Designing a minibinder for a DUF3293 domain protein

An arginine on a loop, able to offer both a positive charge and a long stem to pack against, distinguishes this site on a DUF3293 domain-containing protein from a Planctomycetaceae bacterium. All structures and binding changes described here are computed, not measured in a laboratory.

Target sequence: MSGNHEFPSEYFRTLFRVDSQCPPWPACFAIVTACQTTGSRWPDSVNQLCDQRLYNWLLGCGLQPIRITGYSPDSGHAEPGWTVALELGLCCRLGHAFRQHAVYWVQADDLRVVCCAQPSQWRAVGSFRRRLRTIGRCADTATNPAPGWPTQFTVQ

Starting binder, 67 residues: FRWRASREEARRLRREDAAASRGADEDREELDEFFDRIDEPAEDSGEEEQIELVDEFFELFDAIFRL

Folding the sequences together gives this model.
Amino acid sequence: MSGNHEFPSEYFRTLFRVDSQCPPWPACFAIVTACQTTGSRWPDSVNQLCDQRLYNWLLGCGLQPIRITGYSPDSGHAEPGWTVALELGLCCRLGHAFRQHAVYWVQADDLRVVCCAQPSQWRAVGSFRRRLRTIGRCADTATNPAPGWPTQFTVQ
Amino acid sequence: FRWRASREEARRLRREDAAASRGADEDREELDEFFDRIDEPAEDSGEEEQIELVDEFFELFDAIFRL
């Protein structure tokens, strides 16, 4: 049962860029970001370090994070992130620790947006796979990741 | 994720975050202080000092999230 939390409309139009259309997705996972690239932006070096440290922490947990970037098709604004195959409550604590408002949660193909501070507050977004886009030359939208963001942290 | 919100929604989200953190453990409060310093650096601080703050943040983060 979802609560009455109101998410900005941008959360329902977000698409996700990935390097491969069919990576080995976990059965359930969050998409967690550790950067501040919208609103009051941090310097690129700070964002890169936070992103790299989250990735390394996830590796230390024995996980295989897949690079996935949420972006707005309207503006091209983007938030690079990682898949996190941990329980939803812990994923929300991680996002909250990085001052994020929300994480996305994927269960099979069902996509939700979940408030980090209050995980009982969530909304259905729709099909995850219908929102996936592959980085490539033929994309109709701006699909390039933010400059300076390493893609080599993705575990194959 | 922290998508841009209307001014009214941004104010509401900050109030909800504050209310949710009321009664939060002391560790979360300490993590939040590092981001305050990153967002509002001292007058004479530079990018290298912000990088050091991120390193300090992750030392505390590792302690909090270690099983």
């Amino acid at each position: 049962m979802s609560g009455n939390h109101e998410f900005p409309s941008e959360y329902f139009r977000t698409l996700f860029r990935v390097d491969s259309q069919c990576p080995p997705w976990p059965a359930c996972f969050a998409i967690v970001t550790a950067c501040q690239t919208t609103g009051s932006r941090w310097p690129d070096s700070v964002n890169q370090l936070c992103d790299q440290r989250l990735y390394n922490w996830l590796l230390g947990c024995g996980l295989q994070p897949i690079r996935i970037t949420g972006y707005s098709p309207d503006s091209g604004h983007a938030e690079p992130g990682w898949t996190v195959a941990l329980e939803l409550g812990l994923c929300c604590r991680l996002g909250h620790a990085f001052r994020q408002h929300a994480v996305y949660w994927v269960q099979a193909d069902d996509l939700r947006v979940v408030c980090c501070a209050q995980p009982s507050q969530w909304r259905a977004v729709g099909s995850f796979r219908r929102r996936l886009r592959t980085i490539g030359r033929c994309a109709d939208t701006a699909t390039n990741p933010a400059p300076g963001w390493p893609t080599q942290f993705t575990v194959q | 994720f922290r998508w841009r919100a209307s001014r009214e929604e941004a104010r509401r989200l900050r109030r909800e975050d504050a209310a949710a953190s009321r009664g939060a453990d002391e560790d979360r409060e300490e993590l939040d202080e590092f981001f305050d310093r990153i967002d509002e650096p001292a007058e004479d601080s530079g990018e290298e000092e912000q990088i050091e703050l991120v390193d300090e943040f992750f030392e505390l983060f590792d302690a909090i999230f270690r099983l």

That arginine is target Arg99, and the binder's second helix meets it with Asp32, Phe35, Asp36 and Asp39. The binder's third helix lays Phe57, Phe58, Phe61 and Phe65 across a largely hydrophobic surface around target Trp57, Leu94 and Phe98. Its N-terminal loop grips the target through Phe1, Arg2 and Trp3. Every replacement below is in the binder, and each variant is compared with the baseline, the best design so far.

1. Is binding impaired by R2K/Q50Y? Prediction: yes, it is impaired. Binder Arg2 hydrogen-bonds to the backbone of target Arg99, while Gln50, in the third helix, only grazes target Pro43 and Val46. Lysine keeps the charge but may miss arginine's hydrogen-bond geometry. The variant cannot be placed reliably on the target, so this is an inference from the old contacts. The starting design remains the baseline.

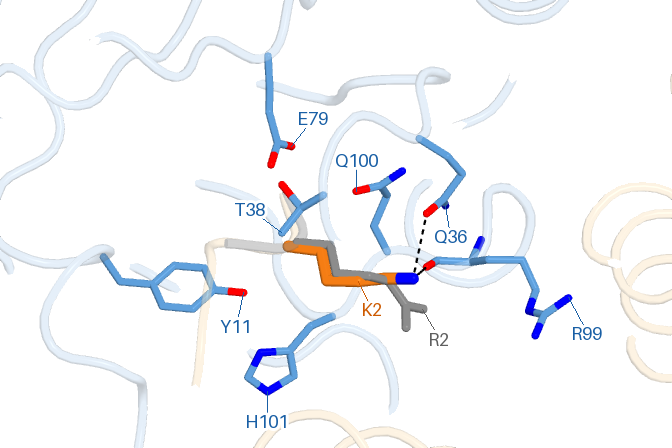
R2K near target Thr38, Glu79 and Arg99, with the old side chain gray, the new one orange and target residues blue. Only one of the repeated predictions is pictured each time, with dashes for its possible hydrogen bonds; the text goes by what most predictions agree on, which may be fewer bonds.

2. Where does E47D/Q50E/D55N stand relative to the baseline? Prediction: behind it. In the third helix, Glu47 hydrogen-bonds to target Ser45 and Asp55 forms a salt bridge with target Arg53. The new contacts are uncertain, but aspartate has a shorter reach and asparagine has no charge, so either link could suffer.

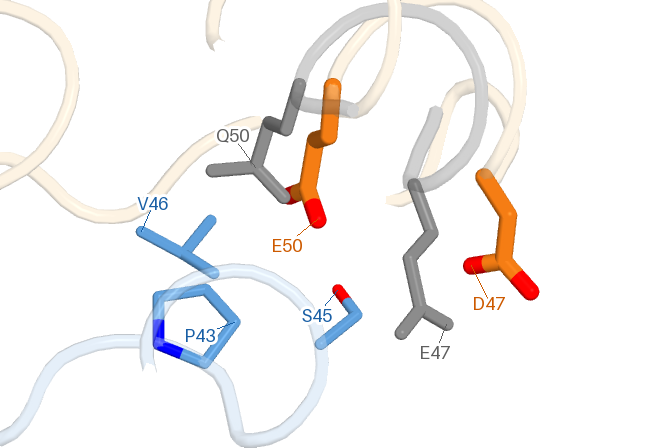
Q50E and E47D beside target Pro43, Ser45 and Val46.

3. Is binding lost with F1L/F65W? Prediction: binding declines. Binder Phe1 nestles against target Ile31, Gly70 and Tyr104, and Phe65, at the chain's other end, against target Trp57, Leu90 and Leu94. Leucine may underfill the first site or tryptophan crowd the second, though no dependable complex emerges to show which.

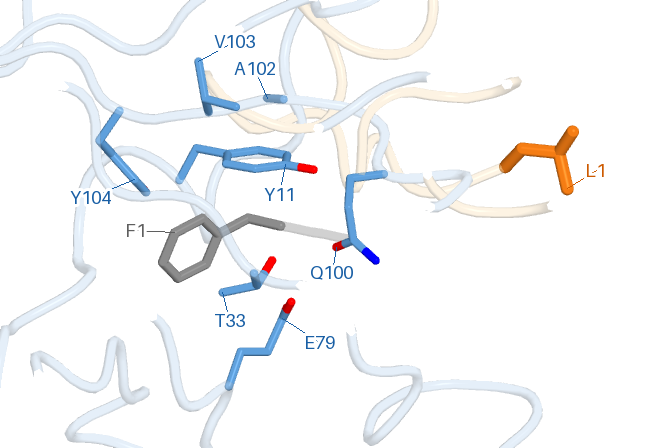
F1L, overlaid on the earlier pose, near target Thr33, Glu79 and Tyr104.

4. Does I51L/F57L impair binding? Prediction: yes, it does. These third-helix positions rest on target Leu49 and Phe98, respectively. Both stay hydrophobic, which suggests that shape matters as well as greasiness, although the variant's placement is unresolved.

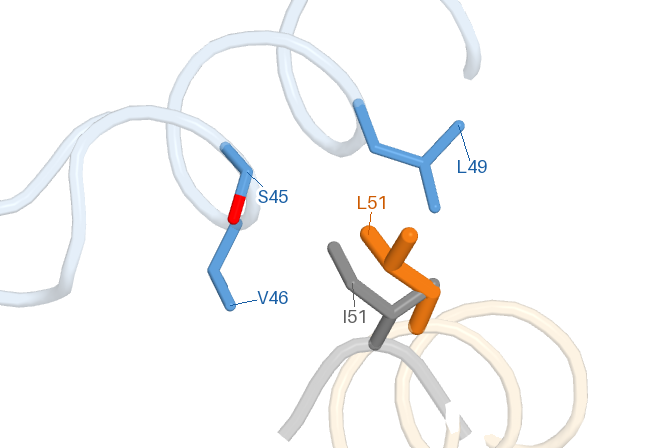
I51L beside target Ser45, Val46 and Leu49.

5. How does F1A/R2Y/F61Y compare with the baseline? Prediction: far behind it, with no trustworthy arrangement on the target. Alanine removes the ring from binder Phe1, and tyrosine replaces Arg2's charged hydrogen-bond donor. Binder Phe61 gains a hydroxyl where it faces target Trp57, Leu94 and Phe98. Any of these could contribute to the large drop.

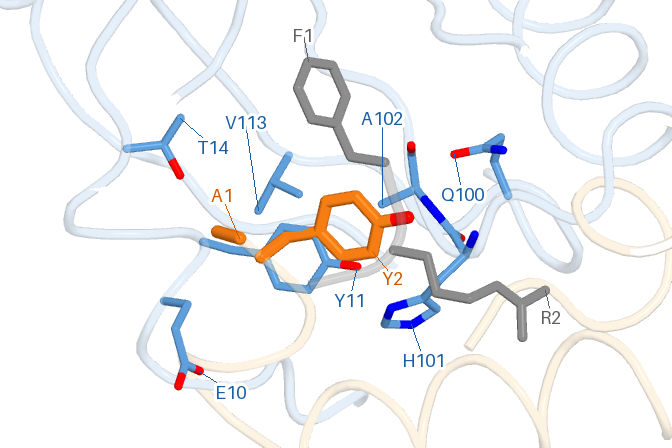
F1A and R2Y, overlaid on the earlier pose, near target Tyr11, Gln100 and His101.

6. Is binding lost with L13Q/D17F/I38V? Prediction: yes, it weakens. In the first helix, Leu13 has no lasting contact and Asp17 just brushes target Ala117. In the second, Ile38 leans on target Trp42. The smaller valine may loosen that packing, but with the new geometry unknown, the contacts explain little.

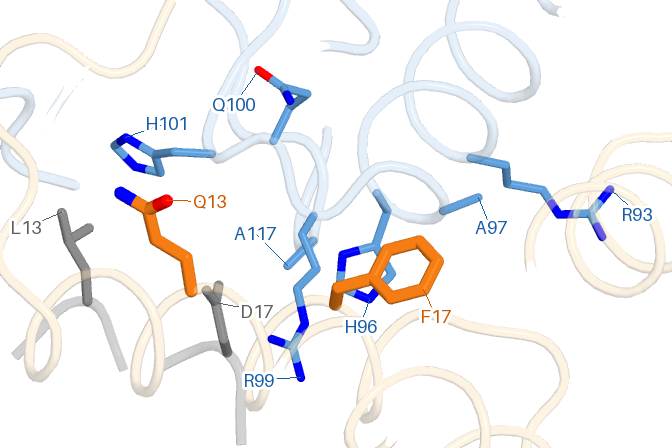
D17F and L13Q, overlaid on the earlier pose, near target His96, His101 and Ala117.

7. Is binding impaired by E16L/F57N? Prediction: yes, it is impaired. Binder Glu16 has no regular partner, whereas Phe57 sits against target Phe98. The variant's fit is uncertain, but both leucine and asparagine at position 57 now accompany setbacks, consistent with a preference for an aromatic ring.

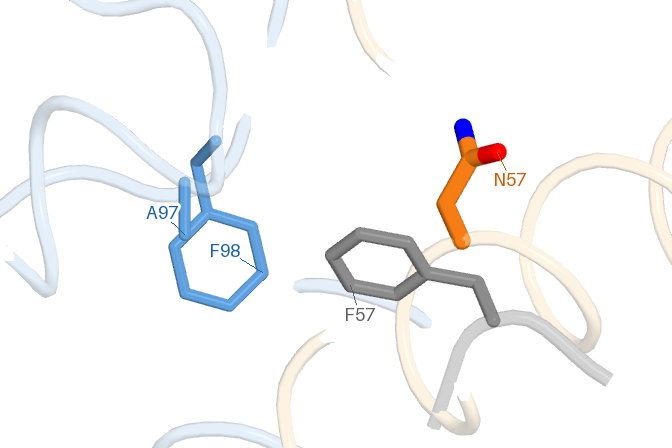
F57N, overlaid on the earlier pose, beside target Ala97 and Phe98.

8. Where does R4Y/D32K/F61Y stand against the baseline? Prediction: behind it, without a settled position. Binder Arg4 only skims the target, but D32K puts a positive charge where an acid pairs with target Arg99, inviting repulsion. F61Y recurs with a smaller drop than in variant 5, hinting that the N-terminal replacements there add to the damage.

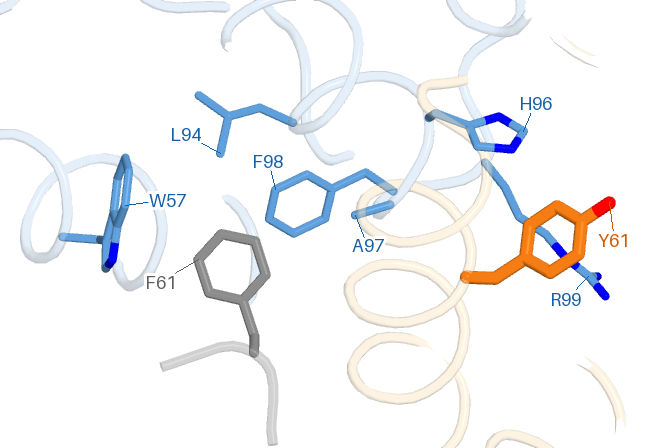
F61Y, overlaid on the earlier pose, among target Trp57, Leu94 and Phe98.

9. Is binding lost with R2H/E16P/F58L? Prediction: binding declines. Histidine is shorter than binder Arg2, proline can disrupt the first helix, and leucine removes the ring lying against target Cys50, Arg53 and Phe98. Without a reliable structure, all remain plausible causes.

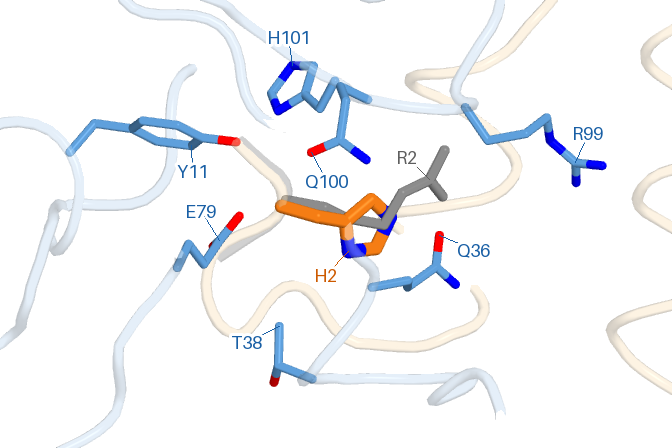
R2H near target Gln36, Glu79 and Arg99.

10. Does A5I/E9D/D39N impair binding? Prediction: yes, it does. Binder Ala5 and Glu9 make no persistent contact, while Asp39 hydrogen-bonds to target Trp42 and pairs with target Arg99. Losing that negative charge is the readiest explanation, though the new contacts cannot be read with confidence.

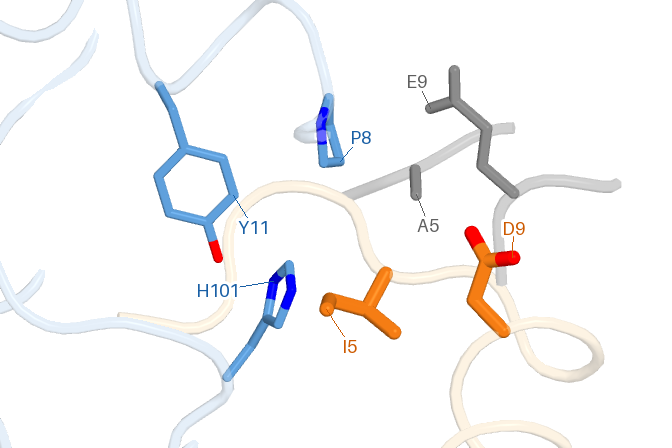
A5I and E9D near target Pro8, Tyr11 and His101.

11. Where does A5K/I51N stand relative to the baseline? Prediction: behind it, and its placement is unclear. Polar asparagine is probably a poor substitute for isoleucine against target Leu49. The lysine added to the binder's N-terminal loop may also play a part.

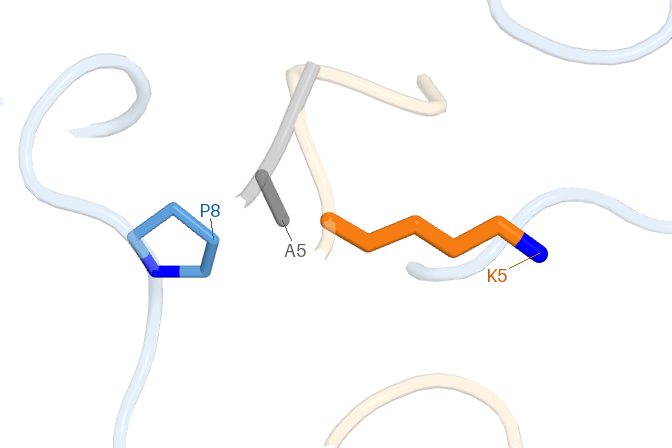
A5K near target Pro8.

12. Is binding lost with E47P/F65L? Prediction: yes, it weakens, and the starting design is still the baseline. Proline cannot reproduce binder Glu47's hydrogen bond to target Ser45, and leucine offers less surface to target Trp57 and Leu94. No firm pose is available, but setbacks with both larger and smaller side chains suggest that phenylalanine suits position 65.

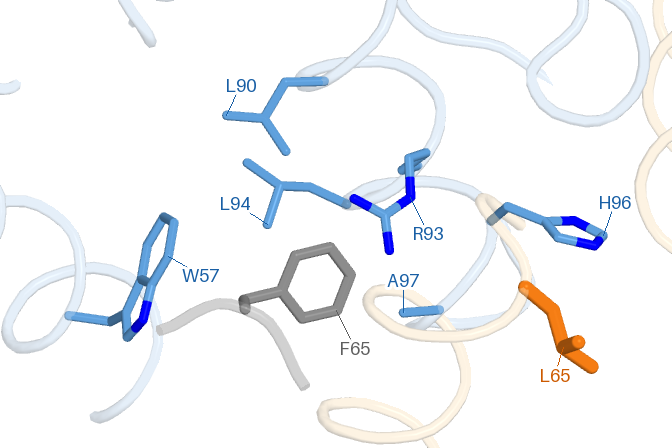
F65L, overlaid on the earlier pose, among target Trp57, Leu90 and Leu94.

13. Is binding impaired by A5V/F35Y? Prediction: not at all; it is greatly enhanced. Binder position 5, previously unengaged, now forms a backbone-to-backbone hydrogen bond with target Gly39. Where Phe35 lay against target Trp42, Phe98 and Arg99, Tyr35 stays on Arg99 and hydrogen-bonds to the backbone of target Ala97. Binder Arg2 gains a bond to target Thr38 and binder Arg7 meets target Gly39, while binder Trp3 leaves Thr38 and binder Asp32 loses its salt bridge. The hydroxyl plausibly suits the polar rim of this hydrophobic patch. Valine may steady the loop, yet the similarly branched isoleucine does not rescue variant 10. Neither replacement can claim the credit alone, and both enter the new baseline.

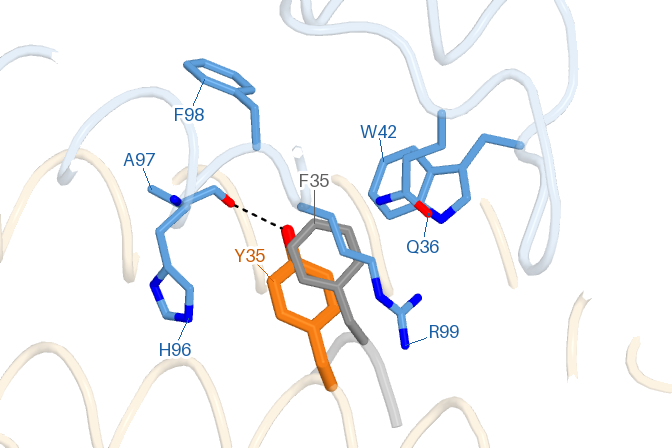
F35Y near target Trp42, Ala97 and Arg99, with the old binder overlaid on the new pose.

14. Where does W3P/R4D/R14H stand relative to this baseline? Prediction: ahead of it. Binder Pro3 trades tryptophan's broad contacts, including target Tyr11 and Tyr71, for packing against target Pro8. Asp4 gives up the salt bridge that Arg4 makes with target Glu10 in the baseline, but hydrogen-bonds to target Glu10, Gly39 and His77. In the first helix, Arg14 held a positive charge near target Arg99, whereas His14 hydrogen-bonds to it and touches target His96. Reduced repulsion and the new bonds may together outweigh the lost tryptophan. All three replacements carry forward.

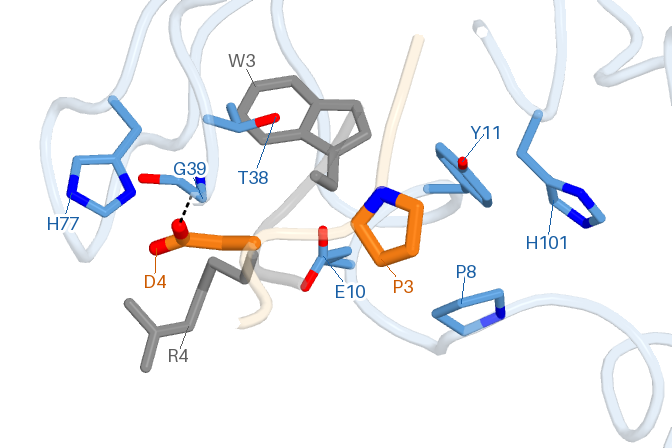
W3P and R4D among target Pro8, Glu10, Gly39 and His77.

15. Is binding lost with H14F/A20V/F61E? Prediction: yes, it declines sharply, leaving no credible docking. Phenylalanine cannot make His14's hydrogen bond to target Arg99, and valine adds bulk beside target Gln118. Glutamate brings a charge to the hydrophobic patch of target Trp57, Leu94 and Phe98, chemically the likeliest cause, though it is not tested alone. The baseline stays.

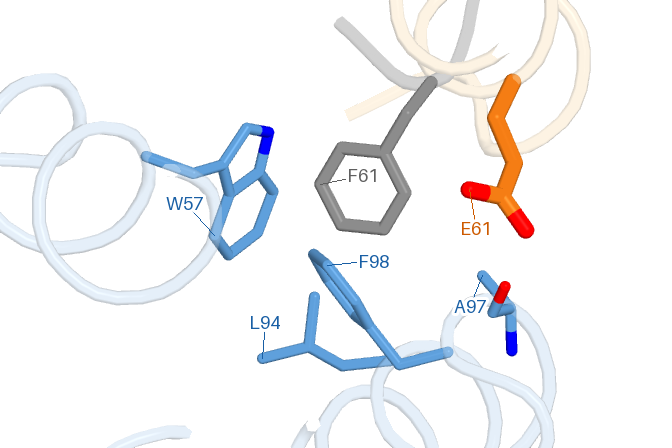
F61E among target Trp57, Leu94, Ala97 and Phe98.

16. Is binding impaired by I51E/D55E? Prediction: yes, it is impaired. Binder Ile51 rests on target Leu49 and Asp55 pairs with target Arg53, but neither glutamate keeps a stable contact. Contacts also shift around the binder's N-terminal loop and first helix. A charge probably suits Leu49 poorly, and keeping an acid at position 55 is not enough here to save the salt bridge. Neither replacement is kept.

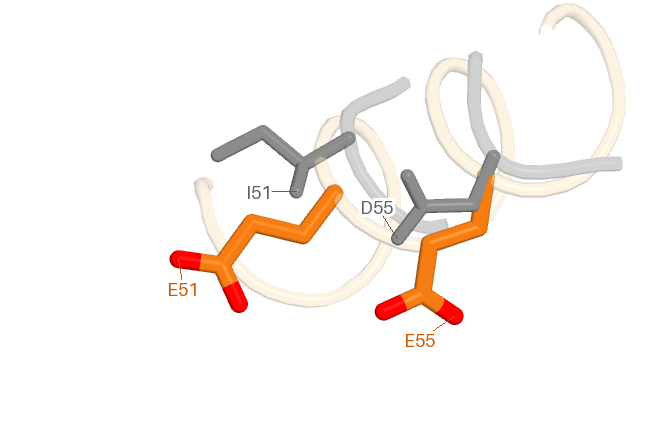
I51E and D55E, with the old binder overlaid on the new pose.

The best design overall is variant 14, which carries W3P/R4D/A5V/R14H/F35Y and is predicted to bind far better than the start.

Final binder: FRPDVSREEARRLHREDAAASRGADEDREELDEFYDRIDEPAEDSGEEEQIELVDEFFELFDAIFRL

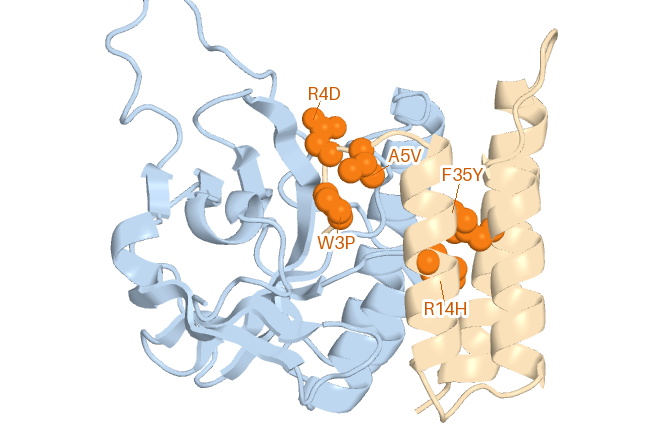
The final complex, with the target pale blue, the binder pale orange and side chains that differ from the start as orange spheres.

What does this target want from a binder? Since replacements always come in groups, the lessons for single positions are inferences. At the binder's N-terminus, the predictions favor Phe1 against target Ile31 and Tyr104, Arg2 as a long hydrogen-bond donor, and then the compact Pro3, Asp4 and Val5. Around target Arg99, they favor acids at binder positions 32 and 36, both salt-bridged in the final model, and a polar ring at 14. Binder Tyr35, Ile38 and Asp39 cover target Trp42, with the tyrosine now hydrogen-bonding to target Gln36.

Along the binder's third helix, the predictions favor phenylalanines at 57, 58, 61 and 65, branched hydrophobic Ile51 and Val54 against target Leu49, and Glu47 and Asp55 as partners for target Ser45 and Arg53. They argue against adding positive charge near target Arg99, putting polar or charged groups on the hydrophobic face, shrinking the phenylalanine anchors, and assuming that a chemically similar replacement is harmless.